The target is a polyketide cyclase/dehydrase/lipid transport protein from Actinoplanes, or possibly one domain of it. The site of interest is a largely helical stretch near its C-terminus, together with neighbouring strands and loops.

Target sequence: MSTIHFTETSTATPEQLLAGITDFGPGRQELFANSSDAGLRVHGSGPDWADVTEGAGGVWERLRYDWSDPRRIVMTTTDSNLWGGNSGHTYTLTPLPDGTTRLDAVVVRDGKNLKGKVTGLLLGSVAKGALGKALHNTVKAIEARHAVAR

Starting binder, a helical miniprotein: NEELEEEFIEFLEEFIEDLEPIRNDEDAFVDKAEDFFEKAIEFLDELDEELDEEEFREWLEFFRALLDGLENRRLRRRLLRILRRFERRRRRR

The predicted pose of the binder on its target:
């Protein structure tokens, strides 16, 4: 089991980040490399929750999203080909005095099989940079949607 | 095979501990990571003698996706070369 923490600072507001993170419509793959349009299925949703399957590159997981606190998006892994038990993601959005937003991502991966255990070990160590880059790209893509230059 | 899985995980843990101190020395890191990846794939191949070809192909696709996500282009290129060589050798069976 691995637990990793990433931090990003964004010019997007907490509301803009939330809207991007919880947008399960067409084009989500432009924000999230791990959520291809072909692998995305929405099983149900409401005003502050969603039940979705996301996947890309041979890894998929079903996530129960909960943003009843709009500053804390909890994504619980309920099924996956790699991840079991305690797996999930939590994004915390903190508005800063200078008008930017800090995003803290905590990612827990509890491998349920050999491939999951190997992947979790690698992502928590030598491949950790790739996860950080993915989060950075997501944040930048959300910022681009809200750029003032229009 | 739980015992073999534990041995593989311990092997990976030891190499990760070796890589961490040199993570800022790019030449040393890339060389050690390349050696590590080659041994990890060979170890996985030994475990695969009991697996079907479809499952092993899924492992290779999985590794390819991980390598494509690496920021360090030099590291990505060298590890992908190892993976391609391994894929060619396996296809000839």
């Amino acid at each position: 089991m691995s637990t990793i923490h990433f931090t990003e600072t964004s010019t997007a507001t907490p509301e803009q980040l939330l809207a991007g993170i919880t947008d399960f419509g067409p084009g989500r793959q432009e924000l999230f490399a791990n959520s291809s349009d072909a692998g995305l299925r929405v099983h149900g949703s409401g005003p502050d929750w969603a039940d979705v399957t996301e996947g890309a590159g041979g890894v998929w997981e079903r996530l129960r999203y909960d943003w009843s606190d709009p500053r804390r998006i909890v994504m619980t892994t309920t099924d996956s080909n790699l991840w079991g038990g305690n797996s999930g993601h939590t994004y915390t959005l903190t508005p800063l005095p200078d008008g930017t937003t800090r995003l803290d991502a905590v990612v827990v991966r509890d491998g349920k099989n050999l491939k999951g255990k190997v992947t979790g070990l690698l992502l928590g160590s030598v491949a950790k940079g790739a996860l950080g880059k993915a989060l950075h790209n997501t944040v930048k893509a959300i910022e681009a949607r809200h750029a003032v230059a229009r | 095979n739980e015992e073999l899985e534990e041995e593989f995980i311990e092997f990976l843990e030891e190499f990760i501990e070796d890589l961490e101190p040199i993570r800022n020395d790019e030449d040393a890191f890339v060389d050690k990571a390349e050696d590590f990846f080659e041994k990890a794939i060979e170890f996985l191949d030994e475990l695969d003698e009991e697996l079907d070809e479809e499952e092993f192909r899924e492992w290779l696709e999985f590794f390819r996706a991980l390598l494509d996500g690496l920021e360090n282009r030099r590291l990505r290129r060298r590890l992908l070369r190892i993976l391609r060589r391994f894929e060619r050798r396996r296809r000839r069976r």

Every structure and every verdict on binding here comes from computation, not experiment. Each step mutates the best design so far, called the reference. We begin with a binder that cannot be placed reliably on the target.

The first step combines L19H in binder helix 1 with G69E in helix 3. In this variant, the predicted hold on the target is weaker. Both mutations add polarity, but neither design settles into a trustworthy pose, so contacts cannot tell us why. The reference stays.

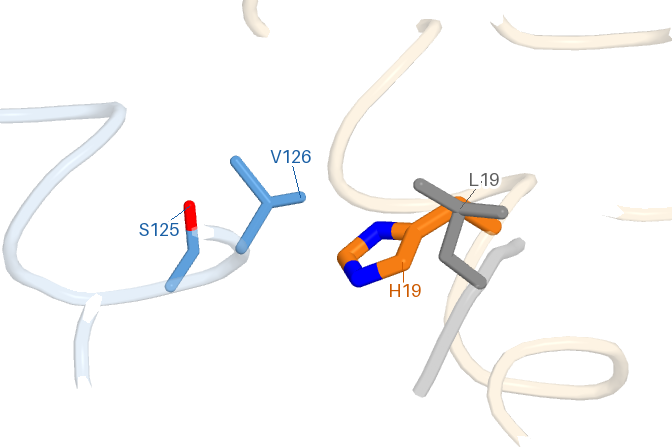
L19H near target S125 and V126, with the old side chain gray, the new one orange and target residues blue. Only one of the repeated predictions is pictured each time, with dashes for its possible hydrogen bonds; the text goes by what most predictions agree on, which may be fewer bonds.

Next comes L66Y, in helix 3. What it does, basically, is leave predicted binding about where it was. With the larger, aromatic side chain the binder's placement is still uncertain, and we keep leucine.

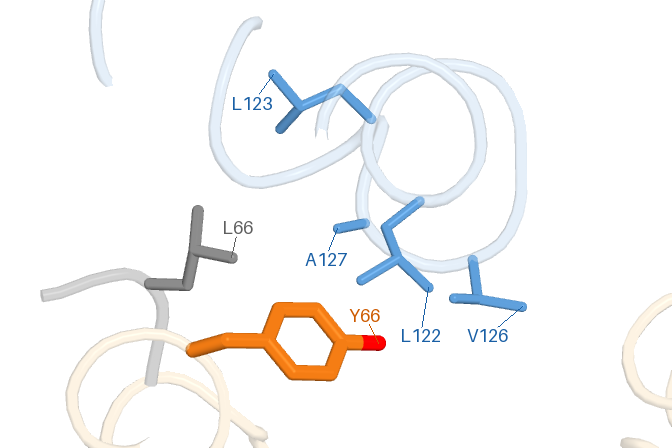
L66Y with target L122, L123, V126 and A127.

Now take E5D in helix 1 with E58L in helix 3. The pair compromises predicted affinity. One acid is shortened and another becomes hydrophobic, but there is no dependable interface to interpret. Neither is kept.

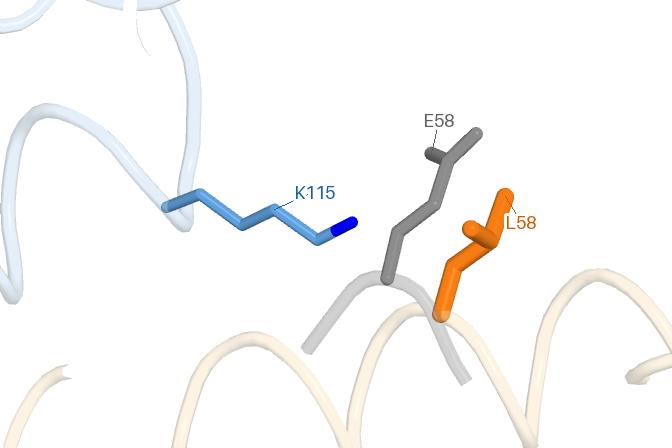
E58L beside target K115.

The binder bearing I16V in helix 1 and W59R in helix 3 is predicted to engage less tightly than the reference. Both mutations remove hydrophobic surface, although with the pose unresolved we cannot say whether that is the cause. We discard both.

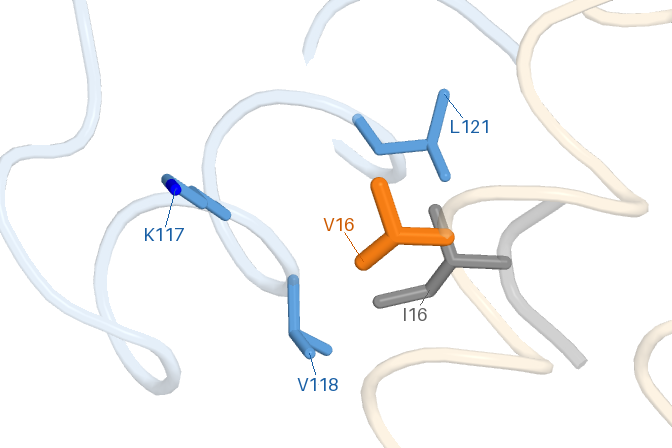
I16V with target K117, V118 and L121, the old binder laid onto the new pose.

Consider E55D with F62L, both in helix 3: by prediction, a far better binder. A credible pose now appears. D55 forms a salt bridge with target K115, while L62 packs against that same lysine and target L82. Lysine offers both a charged tip and a hydrocarbon stem, so an acid and a leucine are plausible partners for it. We cannot divide the credit, and the pair enters the reference together.

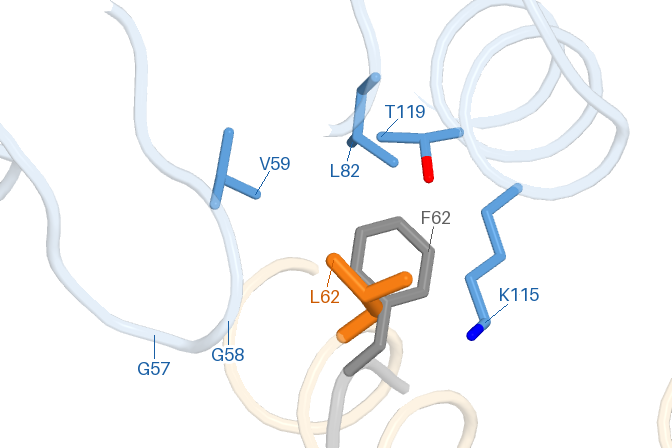
F62L among target G57, G58, V59, L82, K115 and T119.

In the variant with L19R in helix 1 and F29L in helix 2, the modelled hold is weaker. Both original residues only graze target S125 and V126. R19 now rests against V126, while L29 loses touch. Binder L12 and F43 pick up target L122 and L114, respectively, but I9 and E13 leave target L121. Helix 1 seems to shift, perhaps unfavorably, and the reference stands.

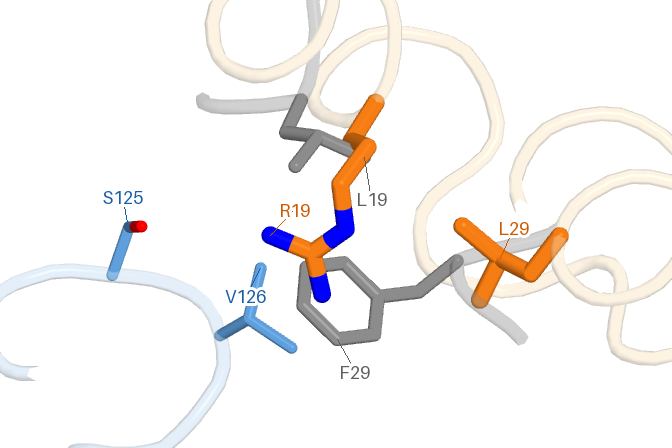
L19R and F29L with target S125 and V126.

What I9P in helix 1 and W59L in helix 3 do together is sharply reduce predicted binding. In the reference, I9 lies against target L114, K117 and L121, and W59 covers L114, K115 and V118. The variant has no reliable pose. Proline disrupts helices and leucine offers less surface than tryptophan, so either could be responsible. Both are dropped.

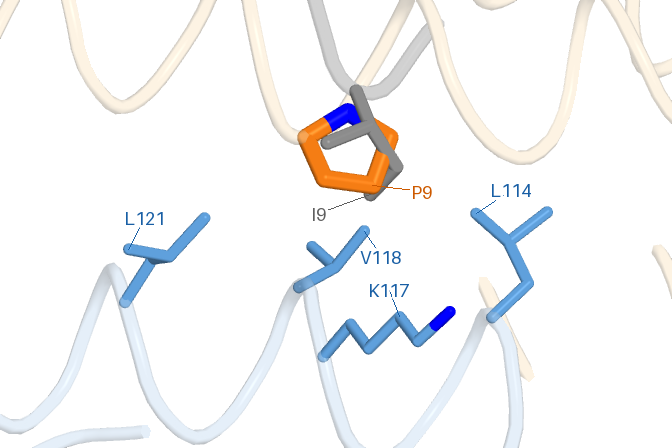
I9P with target L114, K117, V118 and L121.

Next, F63W in helix 3 and L70D in the following loop severely compromise computed affinity. Beforehand, F63 contacts target L122 and L70 contacts A127; afterwards, the binder cannot be placed with confidence. A larger ring may crowd the interface, or a charge may be unwelcome beside alanine. We keep neither.

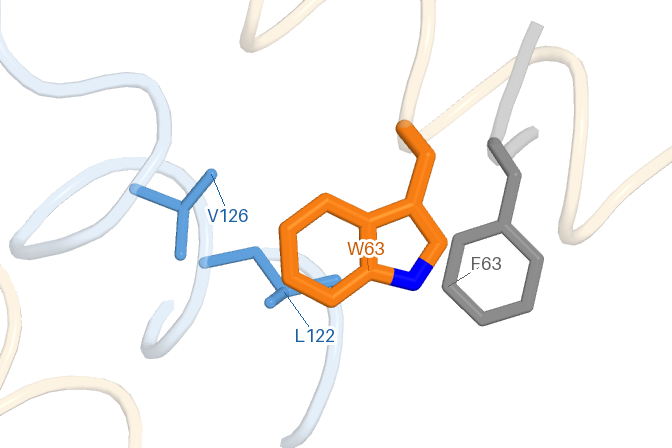
F63W with target L122 and V126, the variant laid onto the earlier design's pose.

The binder bearing I16M and L19R, both in helix 1, is expected to engage far less tightly than the reference. I16 spans target L121 and S125, whereas M16 retains only S125, and R19 finds no lasting partner. Binder F8 and L12 also lose target V118, and I9 loses L121. Helix 1 appears to loosen from the hydrophobic face. Both variants containing R19 lose ground, though it is never tested alone. The reference is unchanged.

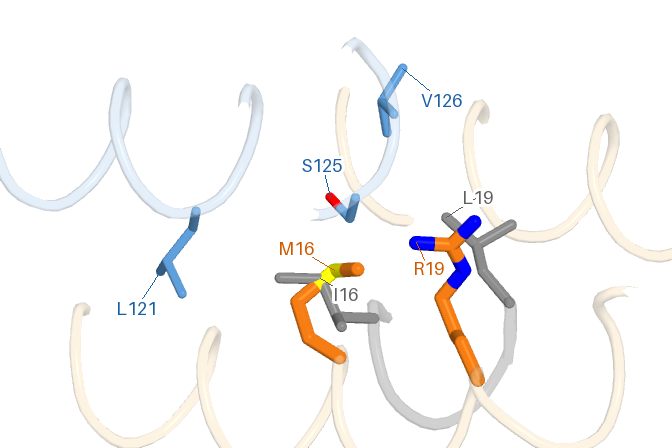
I16M and L19R with target L121, S125 and V126.

Now L66V in helix 3 with L70V in the loop: probably a better binder, by computation. V66 gives up target T119 but keeps L122 and L123, while V70 adds V126 to the existing A127 contact. Shorter side chains that remain hydrophobic may let this end of the binder sit more snugly. Both are carried forward.

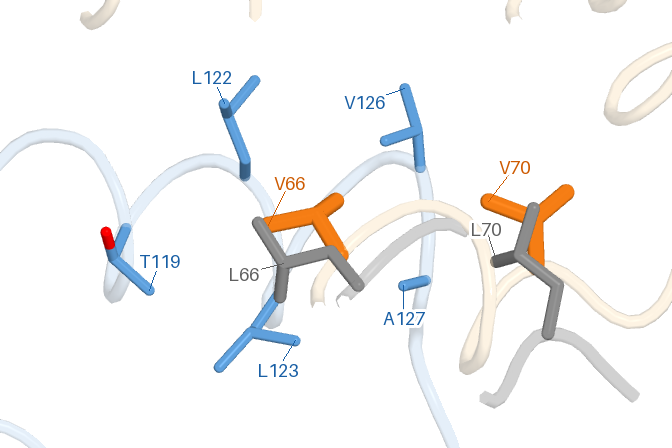
L66V and L70V with target T119, L122, L123, V126 and A127.

In the W59R variant, the predicted hold is far weaker. The tryptophan's packing against target L114, K115 and V118 gives way to an undefined pose. This single mutation isolates the position: a broad ring probably suits the hydrophobic patch, whereas arginine brings positive charge close to K115. Loss of the ring would also fit the earlier variant containing W59L. Tryptophan stays.

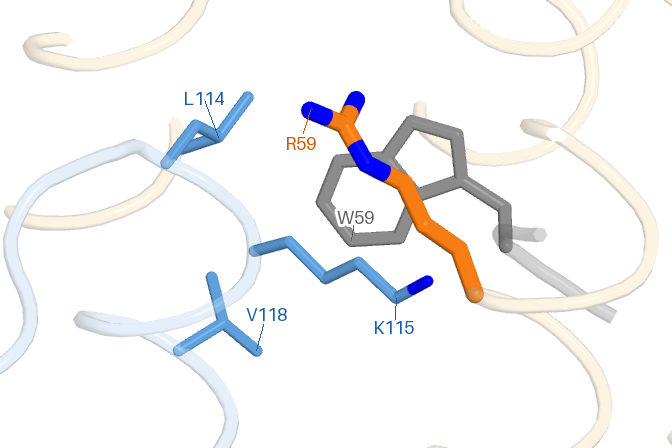
W59R with target L114, K115 and V118.

What A65Y in helix 3 does is boost predicted binding. Alanine merely brushes target G57, but tyrosine reaches V59 on a strand and L123 on the helical face. Binder E71 also gains target K133, while E61 loses G58. The ring likely fills space that alanine leaves empty, and Y65 joins the reference.

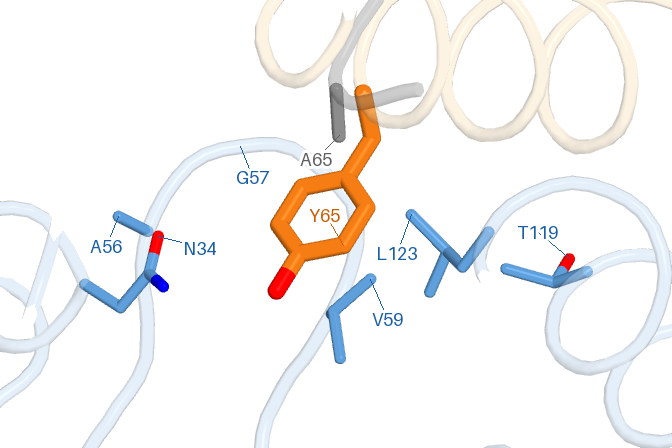
A65Y among target N34, A56, G57, V59, T119 and L123.

The helix 1 mutations E5K and E20L compromise modelled affinity. Position 5 touches target L114 with either charge, but L20 cannot make the salt bridge that E20 forms with target K128. Binder R23 also loses K128 and its hydrogen bond to the S125 backbone, and F36 leaves target V126 as F15 gains it. The broken polar network is a plausible cause, though K5 may contribute. Neither is retained.

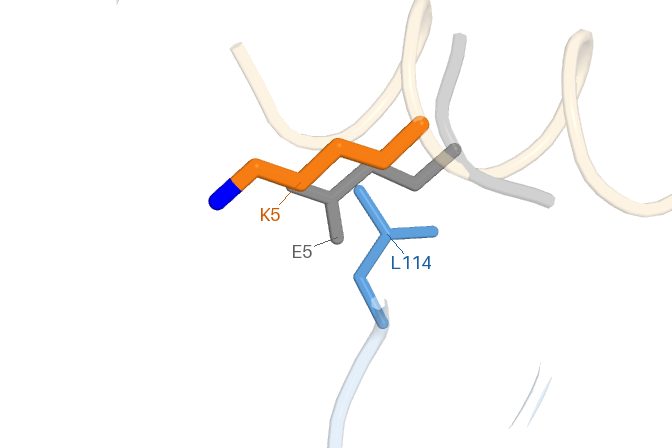
E5K beside target L114.

The binder bearing L60V and D68R, both in helix 3, is predicted to engage about as tightly as the reference. Neither position makes persistent target contact before or after, which may explain why even a charge reversal is tolerated. The reference stays.

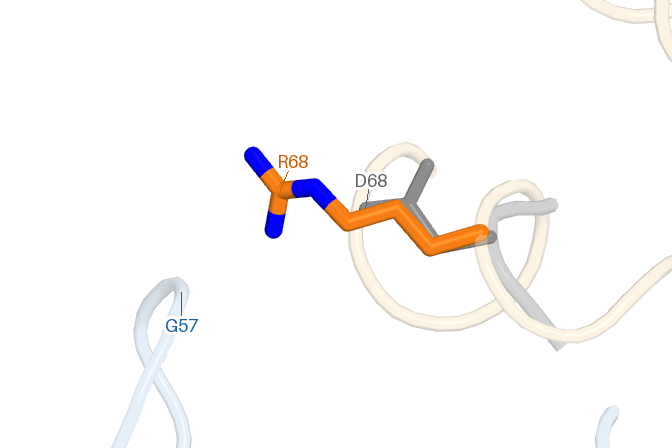
D68R near target G57.

Take E5D and F8W in helix 1, L67I in helix 3 and R85E in helix 4: probably a better binder, in the model. D5 keeps target L114, and W8 covers L114 as well as the V118 that phenylalanine already touches. Positions 67 and 85 remain off the interface, while binder F36 gains target S125. The larger ring is an attractive explanation, but nothing isolates it. All four are adopted.

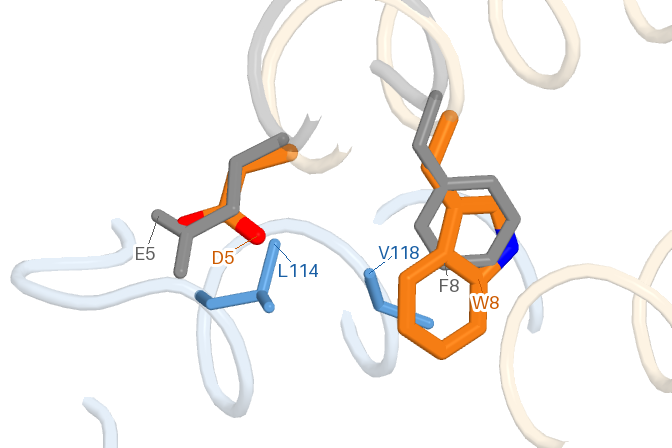
F8W and E5D with target L114 and V118.

In the variant with L62I and F63L, both in helix 3, the computed hold is weaker. I62 keeps target K115 but trades L82 for T119, and L63 only skims the L122 that phenylalanine rests against. Elsewhere, binder E58 gains target N81 and further K115 contact, and F15 gains V126, but E13, F36 and E71 lose L121, S125 and G129, respectively. Side-chain shape seems to matter beyond hydrophobicity alone. Both mutations are set aside.

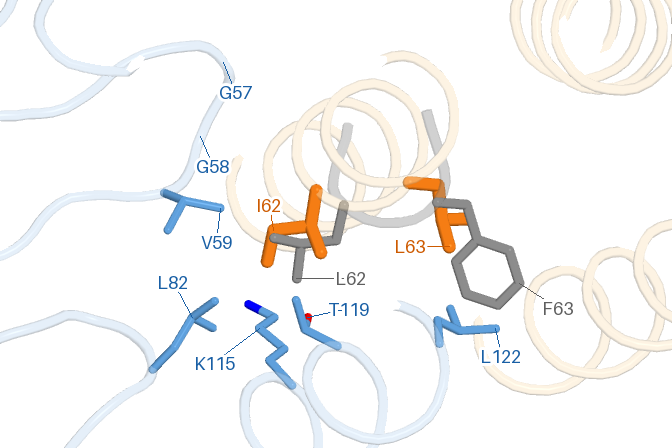
L62I and F63L with target G57, G58, V59, L82, K115, T119 and L122.

The best design overall therefore carries E5D, F8W, E55D, F62L, A65Y, L66V, L67I, L70V and R85E. It has a confidently modelled interface and is predicted to bind far better than the start.

Final sequence: NEELDEEWIEFLEEFIEDLEPIRNDEDAFVDKAEDFFEKAIEFLDELDEELDEEDFREWLELFRYVIDGVENRRLRRRLLRILREFERRRRRR

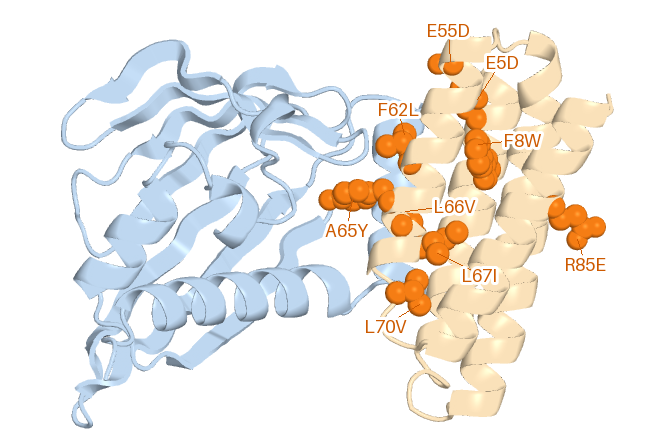
The final complex, with the target pale blue, the binder pale orange and side chains that differ from the start as orange spheres.

What does this target want? The predictions favor hydrophobic cover for its L114, V118, L121, L122, L123 and V126. Binder helix 1 supplies W8, I9, L12 and I16, with F36 joining from helix 2. Helix 3 supplies W59, the best-supported requirement, alongside leucine at 62 and phenylalanine at 63. Tyrosine at 65 reaches target V59 and L123 and, in the final model, hydrogen-bonds to N34. Compact valines suit binder positions 66 and 70.

Around this core, the predictions favor acids facing the target's lysines: binder D55 and E58 at K115, and E20 at K128, with R23 hydrogen-bonding to the target's S125 backbone. Above all, they argue against replacing W59 with arginine. More tentatively, since these mutations come in pairs, they disfavor proline at 9, methionine at 16, arginine at 19, losing the acid at 20, isoleucine at 62, resizing F63 and aspartate at 70.